# Shaping a minibinder against a BON domain

How can a small helical protein grip a surface that mixes oily side chains, charges and exposed backbone? Nonpolar groups need close packing, while polar groups need partners to replace the water they lose. This is the problem posed by our target, a BON domain-containing protein from Paraburkholderia, where the site spans helix, strand and loop.

Target sequence: MTEASGGMTAPINPKDNFALRRRVYAAIAQHKEINAGNISVVVKRGVVTLDGTVADASQVGEATEITKGVPGVTSVTNRLTVKKPFGSQ

Starting binder, 81 residues: SPSLEELVKDPDKFINFILKQVASDPIFREMLEEMKKEGASIFQVLFNAKAYAEDYPGYSSLLKRIKKLIEIYQKLQEEAQ

Computed backbone of the complex, before any changes:
Amino acid sequence: MTEASGGMTAPINPKDNFALRRRVYAAIAQHKEINAGNISVVVKRGVVTLDGTVADASQVGEATEITKGVPGVTSVTNRLTVKKPFGSQ
Amino acid sequence: SPSLEELVKDPDKFINFILKQVASDPIFREMLEEMKKEGASIFQVLFNAKAYAEDYPGYSSLLKRIKKLIEIYQKLQEEAQ
Repeated sequence: MTEASGGMTAPINPKDNFALRRRVYAAIAQHKEINAGNISVVVKRGVVTLDGTVADASQVGEATEITKGVPGVTSVTNRLTVKKPFGSQ
Repeated sequence: SPSLEELVKDPDKFINFILKQVASDPIFREMLEEMKKEGASIFQVLFNAKAYAEDYPGYSSLLKRIKKLIEIYQKLQEEAQ
């Protein structure tokens, strides 16, 4: 038996991770309703982790879908939580 | 040197503080310089510095400091509402 689909790790180039991070962050930041400043975008090998807070639950899904739409993203790990702003329940 | 509260309120001050700690790592420095140029938020800088430091055992002490700064930042955000 041969292992035909070897577990090749894609070459690790931190600059590729940084470039993709910039594109994801820029895509999120285009949406004025989302405070991108409260969101952390971390990219490792095409996997994007979103950390931080958004204003409401719909923005969790919105940020995730925006991120998935960026070329080079293979999956999204969503760790966003909803921070209730003052006067909102 | 700036206080921990000043560092977590100003991403440029935090970036400059970390740049002094990683002078011999050109890749880490490049990431931080790019984030400074793009006006990255303190969340962006803290979490990306954490993620980078997690990949290299030589940064275990720096990683602990970054995690502490994240905790301080989050507490200050609660107080500054």

All structures and outcomes here are computed, not measured. Each design edits the template, meaning the best binder so far, and is compared with it. Residues belong to the binder unless labelled as the target's.

## E38K and F47Y

The E38K and F47Y edits seem to hurt predicted binding badly. In the template, Glu38 on helix 3 forms a salt bridge with target Arg21, and Phe47 on helix 4 rests against target Ser40 and Asp51. The variant has no reliable pose to inspect, but placing lysine beside arginine plausibly turns attraction into repulsion.

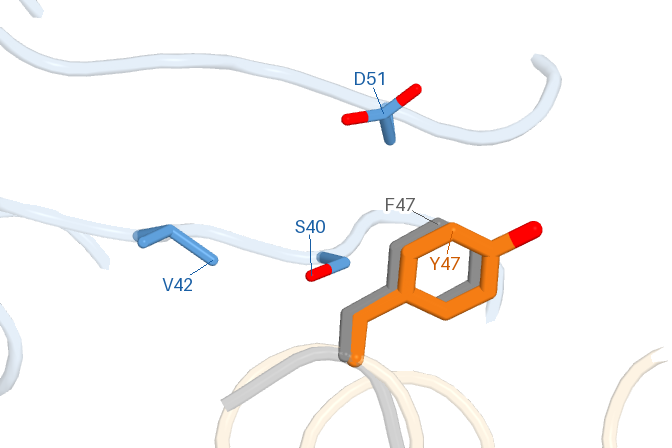
F47Y, overlaid on the template's pose near target Ser40, Val42 and Asp51, with the old side chain gray, the new one orange and target residues blue. These views use one predicted model apiece and draw its polar contacts as dashes; the text goes by what most predictions agree on, which may be fewer bonds.

## F47K and G58E

For F47K with G58E, the predicted outcome is a gain of affinity. Lys47 still packs against target Ser40 and adds a salt bridge to target Asp51, a charge that phenylalanine could not answer. Glu58, in a loop, makes no lasting contact, so lysine is the likelier cause, though some packing elsewhere also shifts. Both edits enter the template.

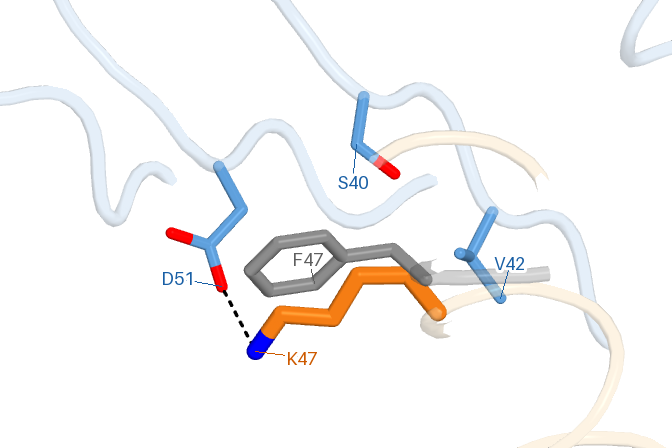
F47K beside target Ser40, Val42 and Asp51.

## S24G and P57E

Swap in S24G and P57E, and the binder is expected to bind much like the template. Both loop positions lack steady target contacts before and after, which fits the result. Neither edit is kept.

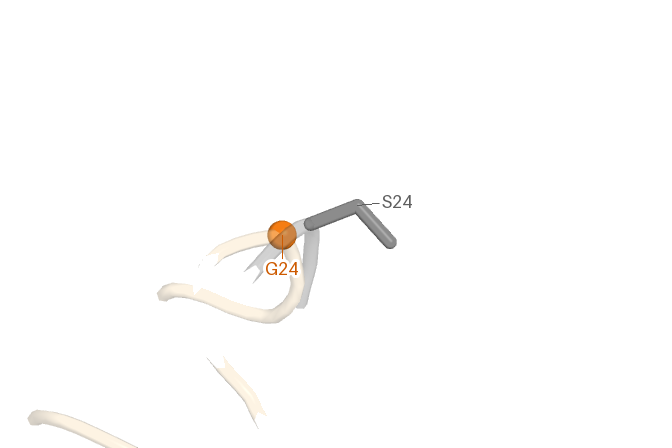
S24G, with no target residue close enough to draw.

## M31F and K36R

The M31F and K36R edits seem to help predicted binding. On helix 3, Met31 packs against target Phe18, whereas Phe31 also reaches target Arg21. A flat ring can lie against both an aromatic neighbor and an arginine, which may explain the gain. Position 36 stays off the target, while Phe43, Gln44 and Ala51 pick up packing. Both edits carry forward.

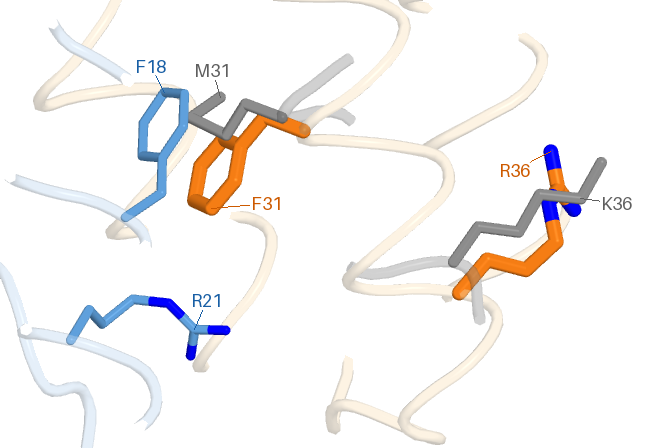
M31F and K36R, shown with target Phe18 and Arg21.

## M35E and Q77R

For M35E with Q77R, the prediction is a large loss of affinity. Met35 on helix 3 only grazes target Arg21, as Gln77 on helix 5 does target Lys83. Such light contacts do not explain why the variant lacks a dependable pose. Evidently, adding an acid near an arginine is no guarantee of improvement.

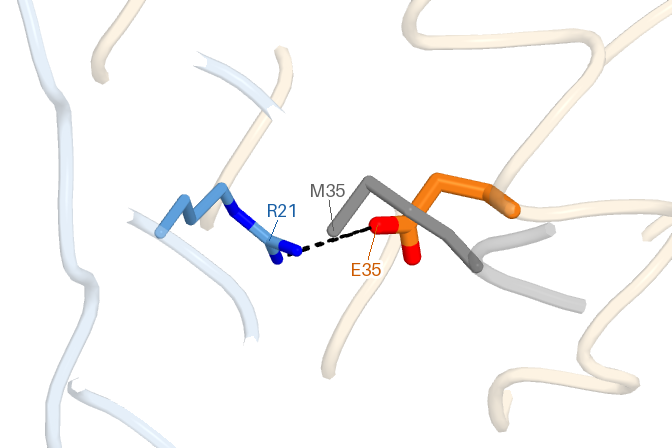
M35E near target Arg21.

## E30S, K47Y and D55E

With E30S, K47Y and D55E, the binder is predicted to end up much weaker. Ser30 on helix 3 loses the salt bridge to target Lys15, and Tyr47 loses the one to target Asp51. Glu55 on helix 4 preserves its pairing with target Lys44, although Ala51's backbone hydrogen bond to that residue disappears. The lost charge pairs are likely culprits, but their shares cannot be separated.

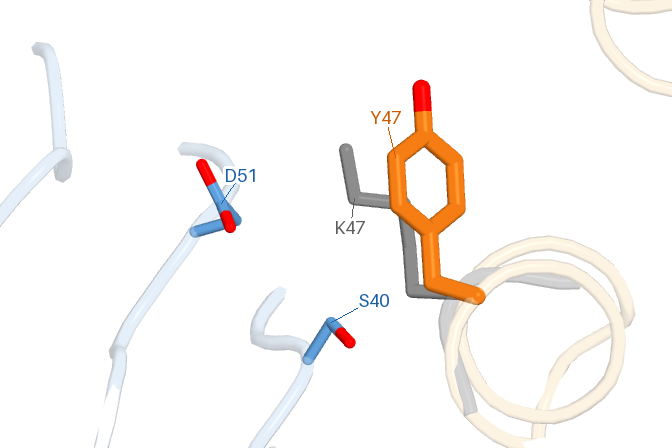
K47Y beside target Ser40 and Asp51.

## E30I and Q81K

The E30I and Q81K edits appear to hurt modelled binding severely. Isoleucine cannot reproduce Glu30's salt bridge with target Lys15 and finds no steady contact instead. At the binder's end, Lys81 gives up only a faint touch on target Phe86, so suspicion falls mainly on removing the acid.

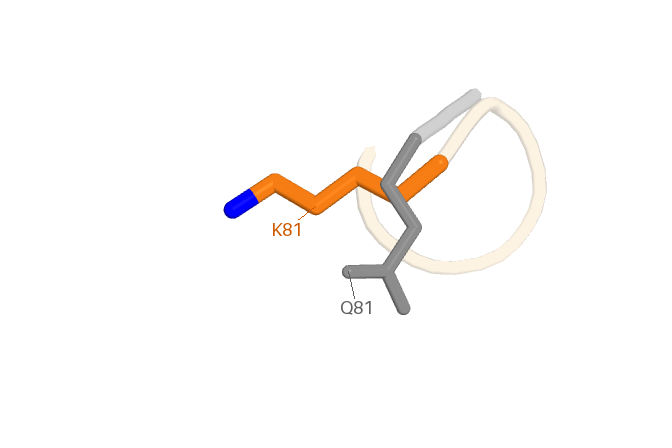
Q81K, with the old binder overlaid on the new pose and no target residue near enough to draw.

## R36K, F43S and N48F

For R36K, F43S and N48F together, the computed outcome is a steep drop in affinity. Arg36 has no target partner, but Phe43 on helix 4 covers target Asn38, Ser40, Asp51 and Gly52, and Asn48 hydrogen-bonds to the backbone of target Val41. No convincing pose emerges. Serine is probably too small to replace the ring, and phenylalanine's side chain cannot supply that hydrogen bond.

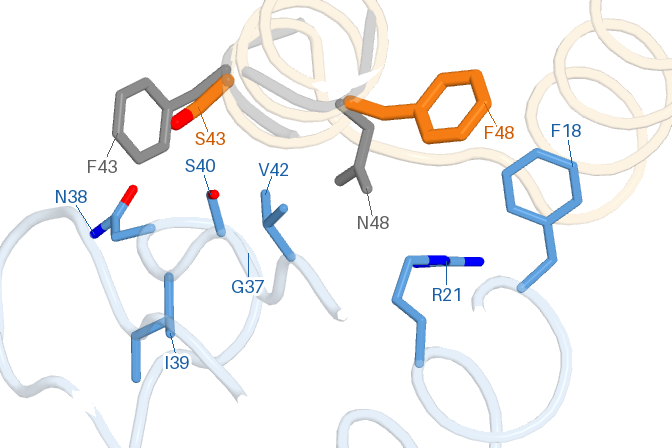
F43S and N48F, overlaid on the template's pose near target Phe18, Arg21, Asn38, Ile39, Ser40 and Val42.

## A51N and Y56Q

Swap in A51N and Y56Q, and the expected result is a far weaker binder. Ala51 on helix 4 nestles against target Val42 and makes a backbone hydrogen bond to target Lys44, while loop residue Tyr56 merely brushes target Pro14. The variant's placement is uncertain, but asparagine may be too large for such a close approach.

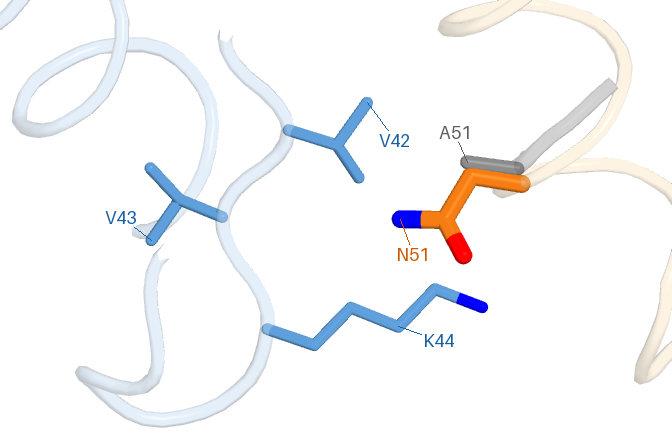
A51N, overlaid on the template's pose beside target Val42, Val43 and Lys44.

## M35Q and K47L

The M35Q and K47L edits seem to damage predicted binding heavily. Leucine offers no charge to replace Lys47's pairing with target Asp51, and glutamine makes position 35, at the fringe of target Arg21, more polar. Without a trustworthy pose, either edit remains suspect.

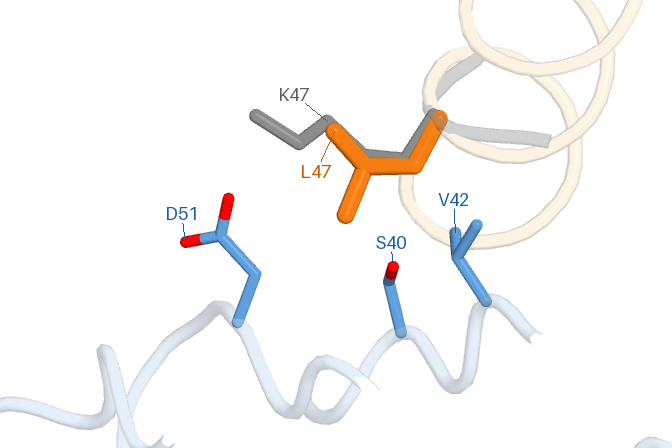
K47L, overlaid on the template's pose near target Ser40, Val42 and Asp51.

## S24G, P26E and S41T

For S24G, P26E and S41T, the predicted outcome is higher affinity. In the loop before helix 4, Thr41 retains serine's hydrogen bond to the backbone of target Gly37 and adds packing there, plausibly through its extra methyl group. Positions 24 and 26 make no steady target contact, though they could influence the binder's shape. All three edits join the template.

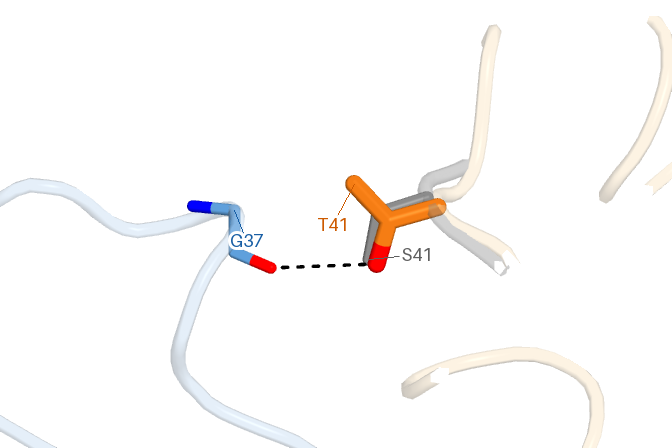
S41T beside target Gly37.

## I27A and K47F

With I27A and K47F, the binder is modelled as much weaker. Ile27 on helix 3 packs against target Pro14, Lys15 and Phe18, but the shorter alanine no longer reaches Phe18. Phe47 forfeits the salt bridge to target Asp51 and only skims the surface. Nonpolar packing and charge pairing are lost together, and both may matter.

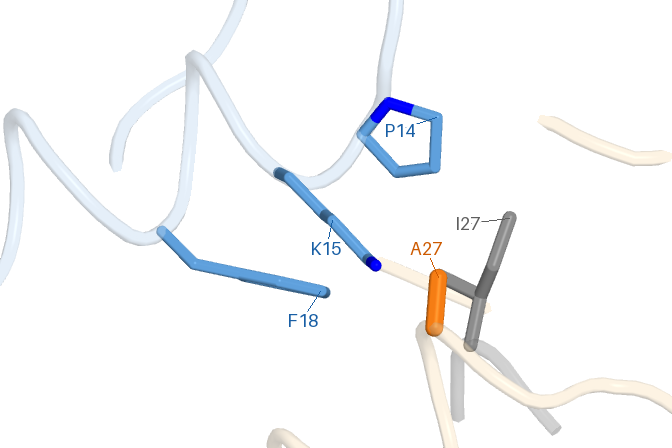
I27A near target Pro14, Lys15 and Phe18.

## F31W and E38N

The F31W and E38N edits appear to hurt predicted binding greatly. No credible pose remains. Tryptophan may overfill the space Phe31 occupies against target Phe18 and Arg21, while neutral asparagine cannot reproduce Glu38's salt bridge to that arginine.

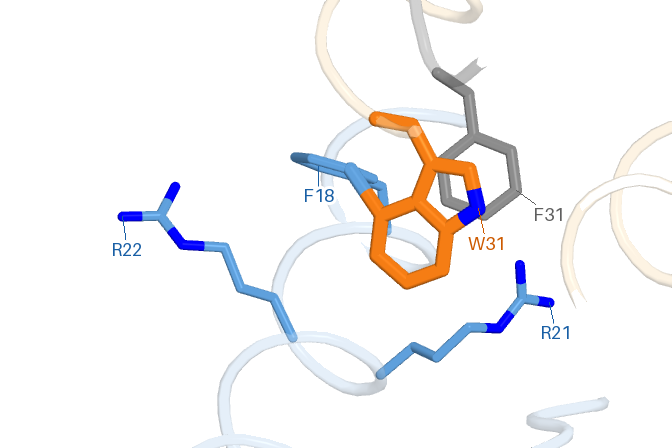
F31W near target Phe18, Arg21 and Arg22.

## F31W and D55Y

For F31W with D55Y, the prediction is a sharp loss of affinity. Tyrosine removes the charge that pairs Asp55 with target Lys44, and the variant cannot be placed reliably. Tryptophan at 31 is again suspect, but each time it accompanies the removal of an acid, so its own effect is unresolved.

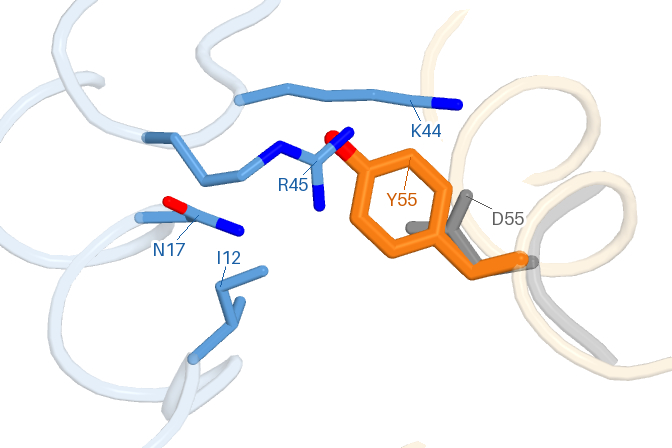
D55Y, overlaid on the template's pose near target Ile12, Asn17, Lys44 and Arg45.

## E38D and Y52M

Swap in E38D and Y52M, and the binder is expected to be far weaker. The pose is left uncertain. Aspartate keeps Glu38's charge but may be too short to reach target Arg21. Methionine lacks the broad ring that Tyr52, on helix 4, lays against target Pro14 and Phe18.

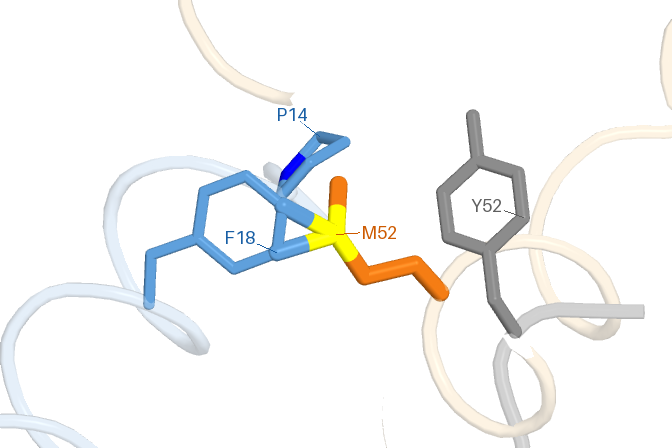
Y52M beside target Pro14 and Phe18.

## A23P and M35L

The A23P and M35L edits seem to improve predicted binding. Pro23, in a loop, stays clear of the target, and Leu35 grazes target Arg21 just as methionine does. The gains appear elsewhere: Glu34 forms a salt bridge to target Arg21, and Gln44 hydrogen-bonds to target Tyr25. A stiffer loop or altered helix packing might position these residues better. Both edits are kept.

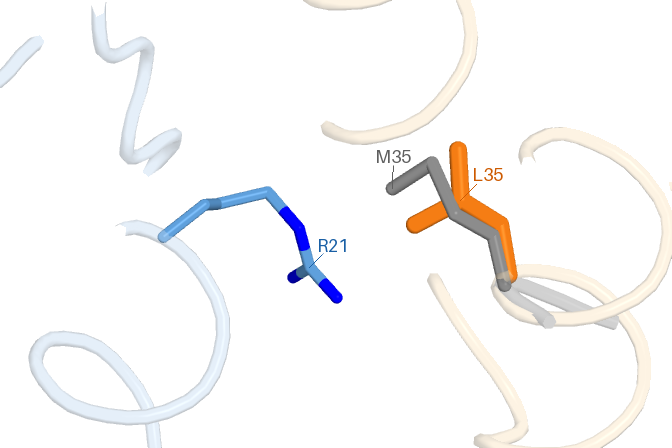
M35L near target Arg21.

## F43A and Q44E

For F43A with Q44E, the computed outcome is a major loss of affinity. Alanine strips away Phe43's broad packing surface. Gln44 on helix 4 hydrogen-bonds to target Tyr25 and to the backbone of target Ala36 and Ile39, and glutamate lacks its amide donor. Either loss could explain why no firm pose is found.

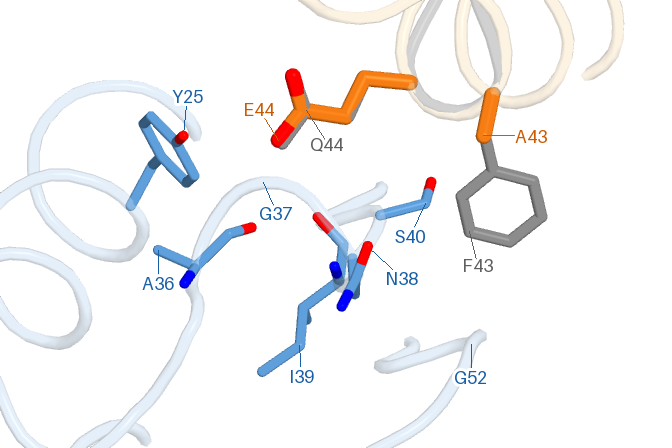
Q44E and F43A, overlaid on the template's pose near target Tyr25, Ala36, Gly37, Asn38, Ile39, Ser40 and Gly52.

## E34Y and Y52L

With E34Y and Y52L, the binder is predicted to become much weaker. On helix 3, Tyr34 trades glutamate's salt bridges with target Arg21 and Arg22 for packing and a hydrogen bond to Arg21. Leu52 loses hold of target Pro14 and Phe18. Ile27 also leaves target Phe18 and Gln44 leaves target Tyr25, suggesting a wider loosening.

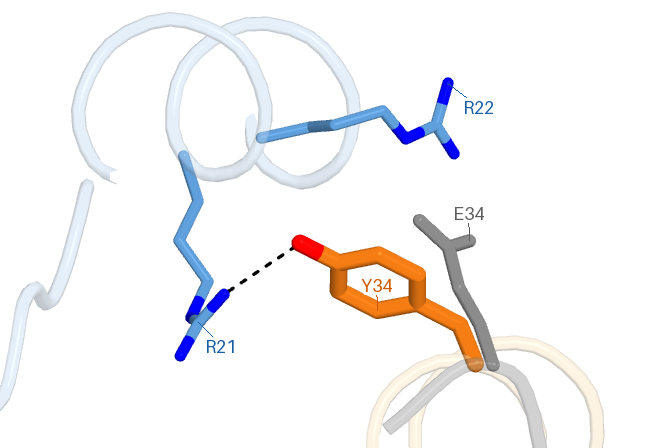
E34Y beside target Arg21 and Arg22.

## F31Y and A51V

The F31Y and A51V edits appear to hurt modelled binding badly. Tyrosine adds a hydroxyl to the ring lying against target Phe18 and Arg21, and valine adds branching where Ala51 approaches target Val42 and Lys44. No dependable pose results. Crowding is plausible at either position and would fit the earlier tryptophan and asparagine variants.

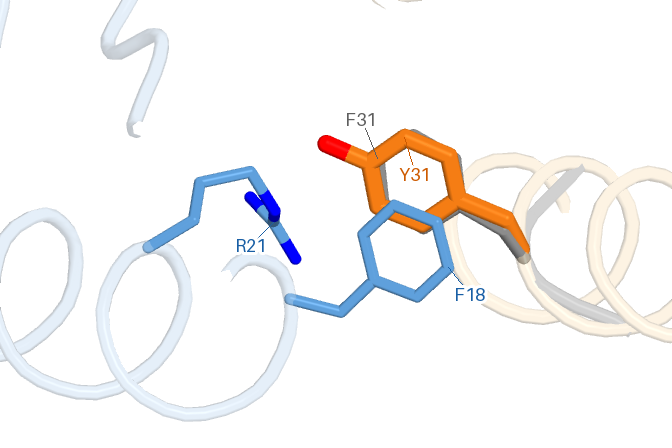
F31Y, overlaid on the template's pose near target Phe18 and Arg21.

## The overall best design

The best design carries A23P, S24G, P26E, M31F, M35L, K36R, S41T, F47K and G58E. It is predicted to bind far better than the starting binder, with a confidently modelled interface.

Final sequence: SPSLEELVKDPDKFINFILKQVPGDEIFREFLEELRKEGATIFQVLKNAKAYAEDYPEYSSLLKRIKKLIEIYQKLQEEAQ

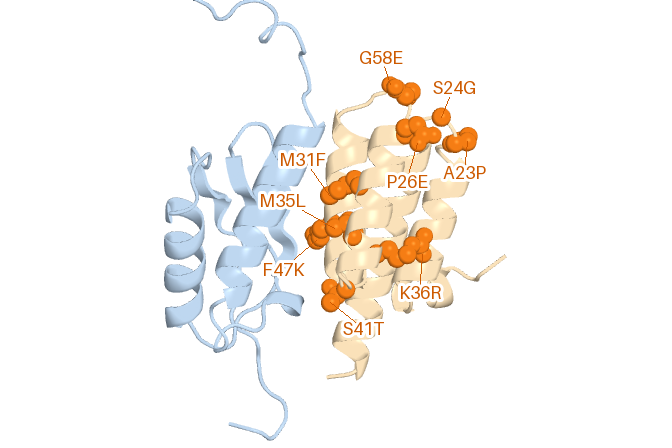
The final complex, with the target pale blue, the binder pale orange and side chains that differ from the start as orange spheres.

## What this target wants

The predictions favor nonpolar cover over target Pro14 and Phe18, supplied by Ile27, Phe31 and Tyr52. Around it, they favor matched charges: Glu34 and Glu38 facing target Arg21 and its surroundings, Glu54 and Asp55 facing target Lys44, and Lys47 facing target Asp51. Glu30 also looks worth keeping, although its pairing with target Lys15 is not among the final contacts.

Along the target's strand and the stretch before it, the models favor a broad ring at 43, backbone hydrogen bonds from Thr41, Gln44 and Asn48, and a small alanine at 51. Position 35 fares best when nonpolar.

The predictions argue against removing paired charges, shrinking Ile27, giving up the rings at 43 and 52, or enlarging Phe31 and Ala51. Since every design combines edits, these preferences remain inferences about individual positions.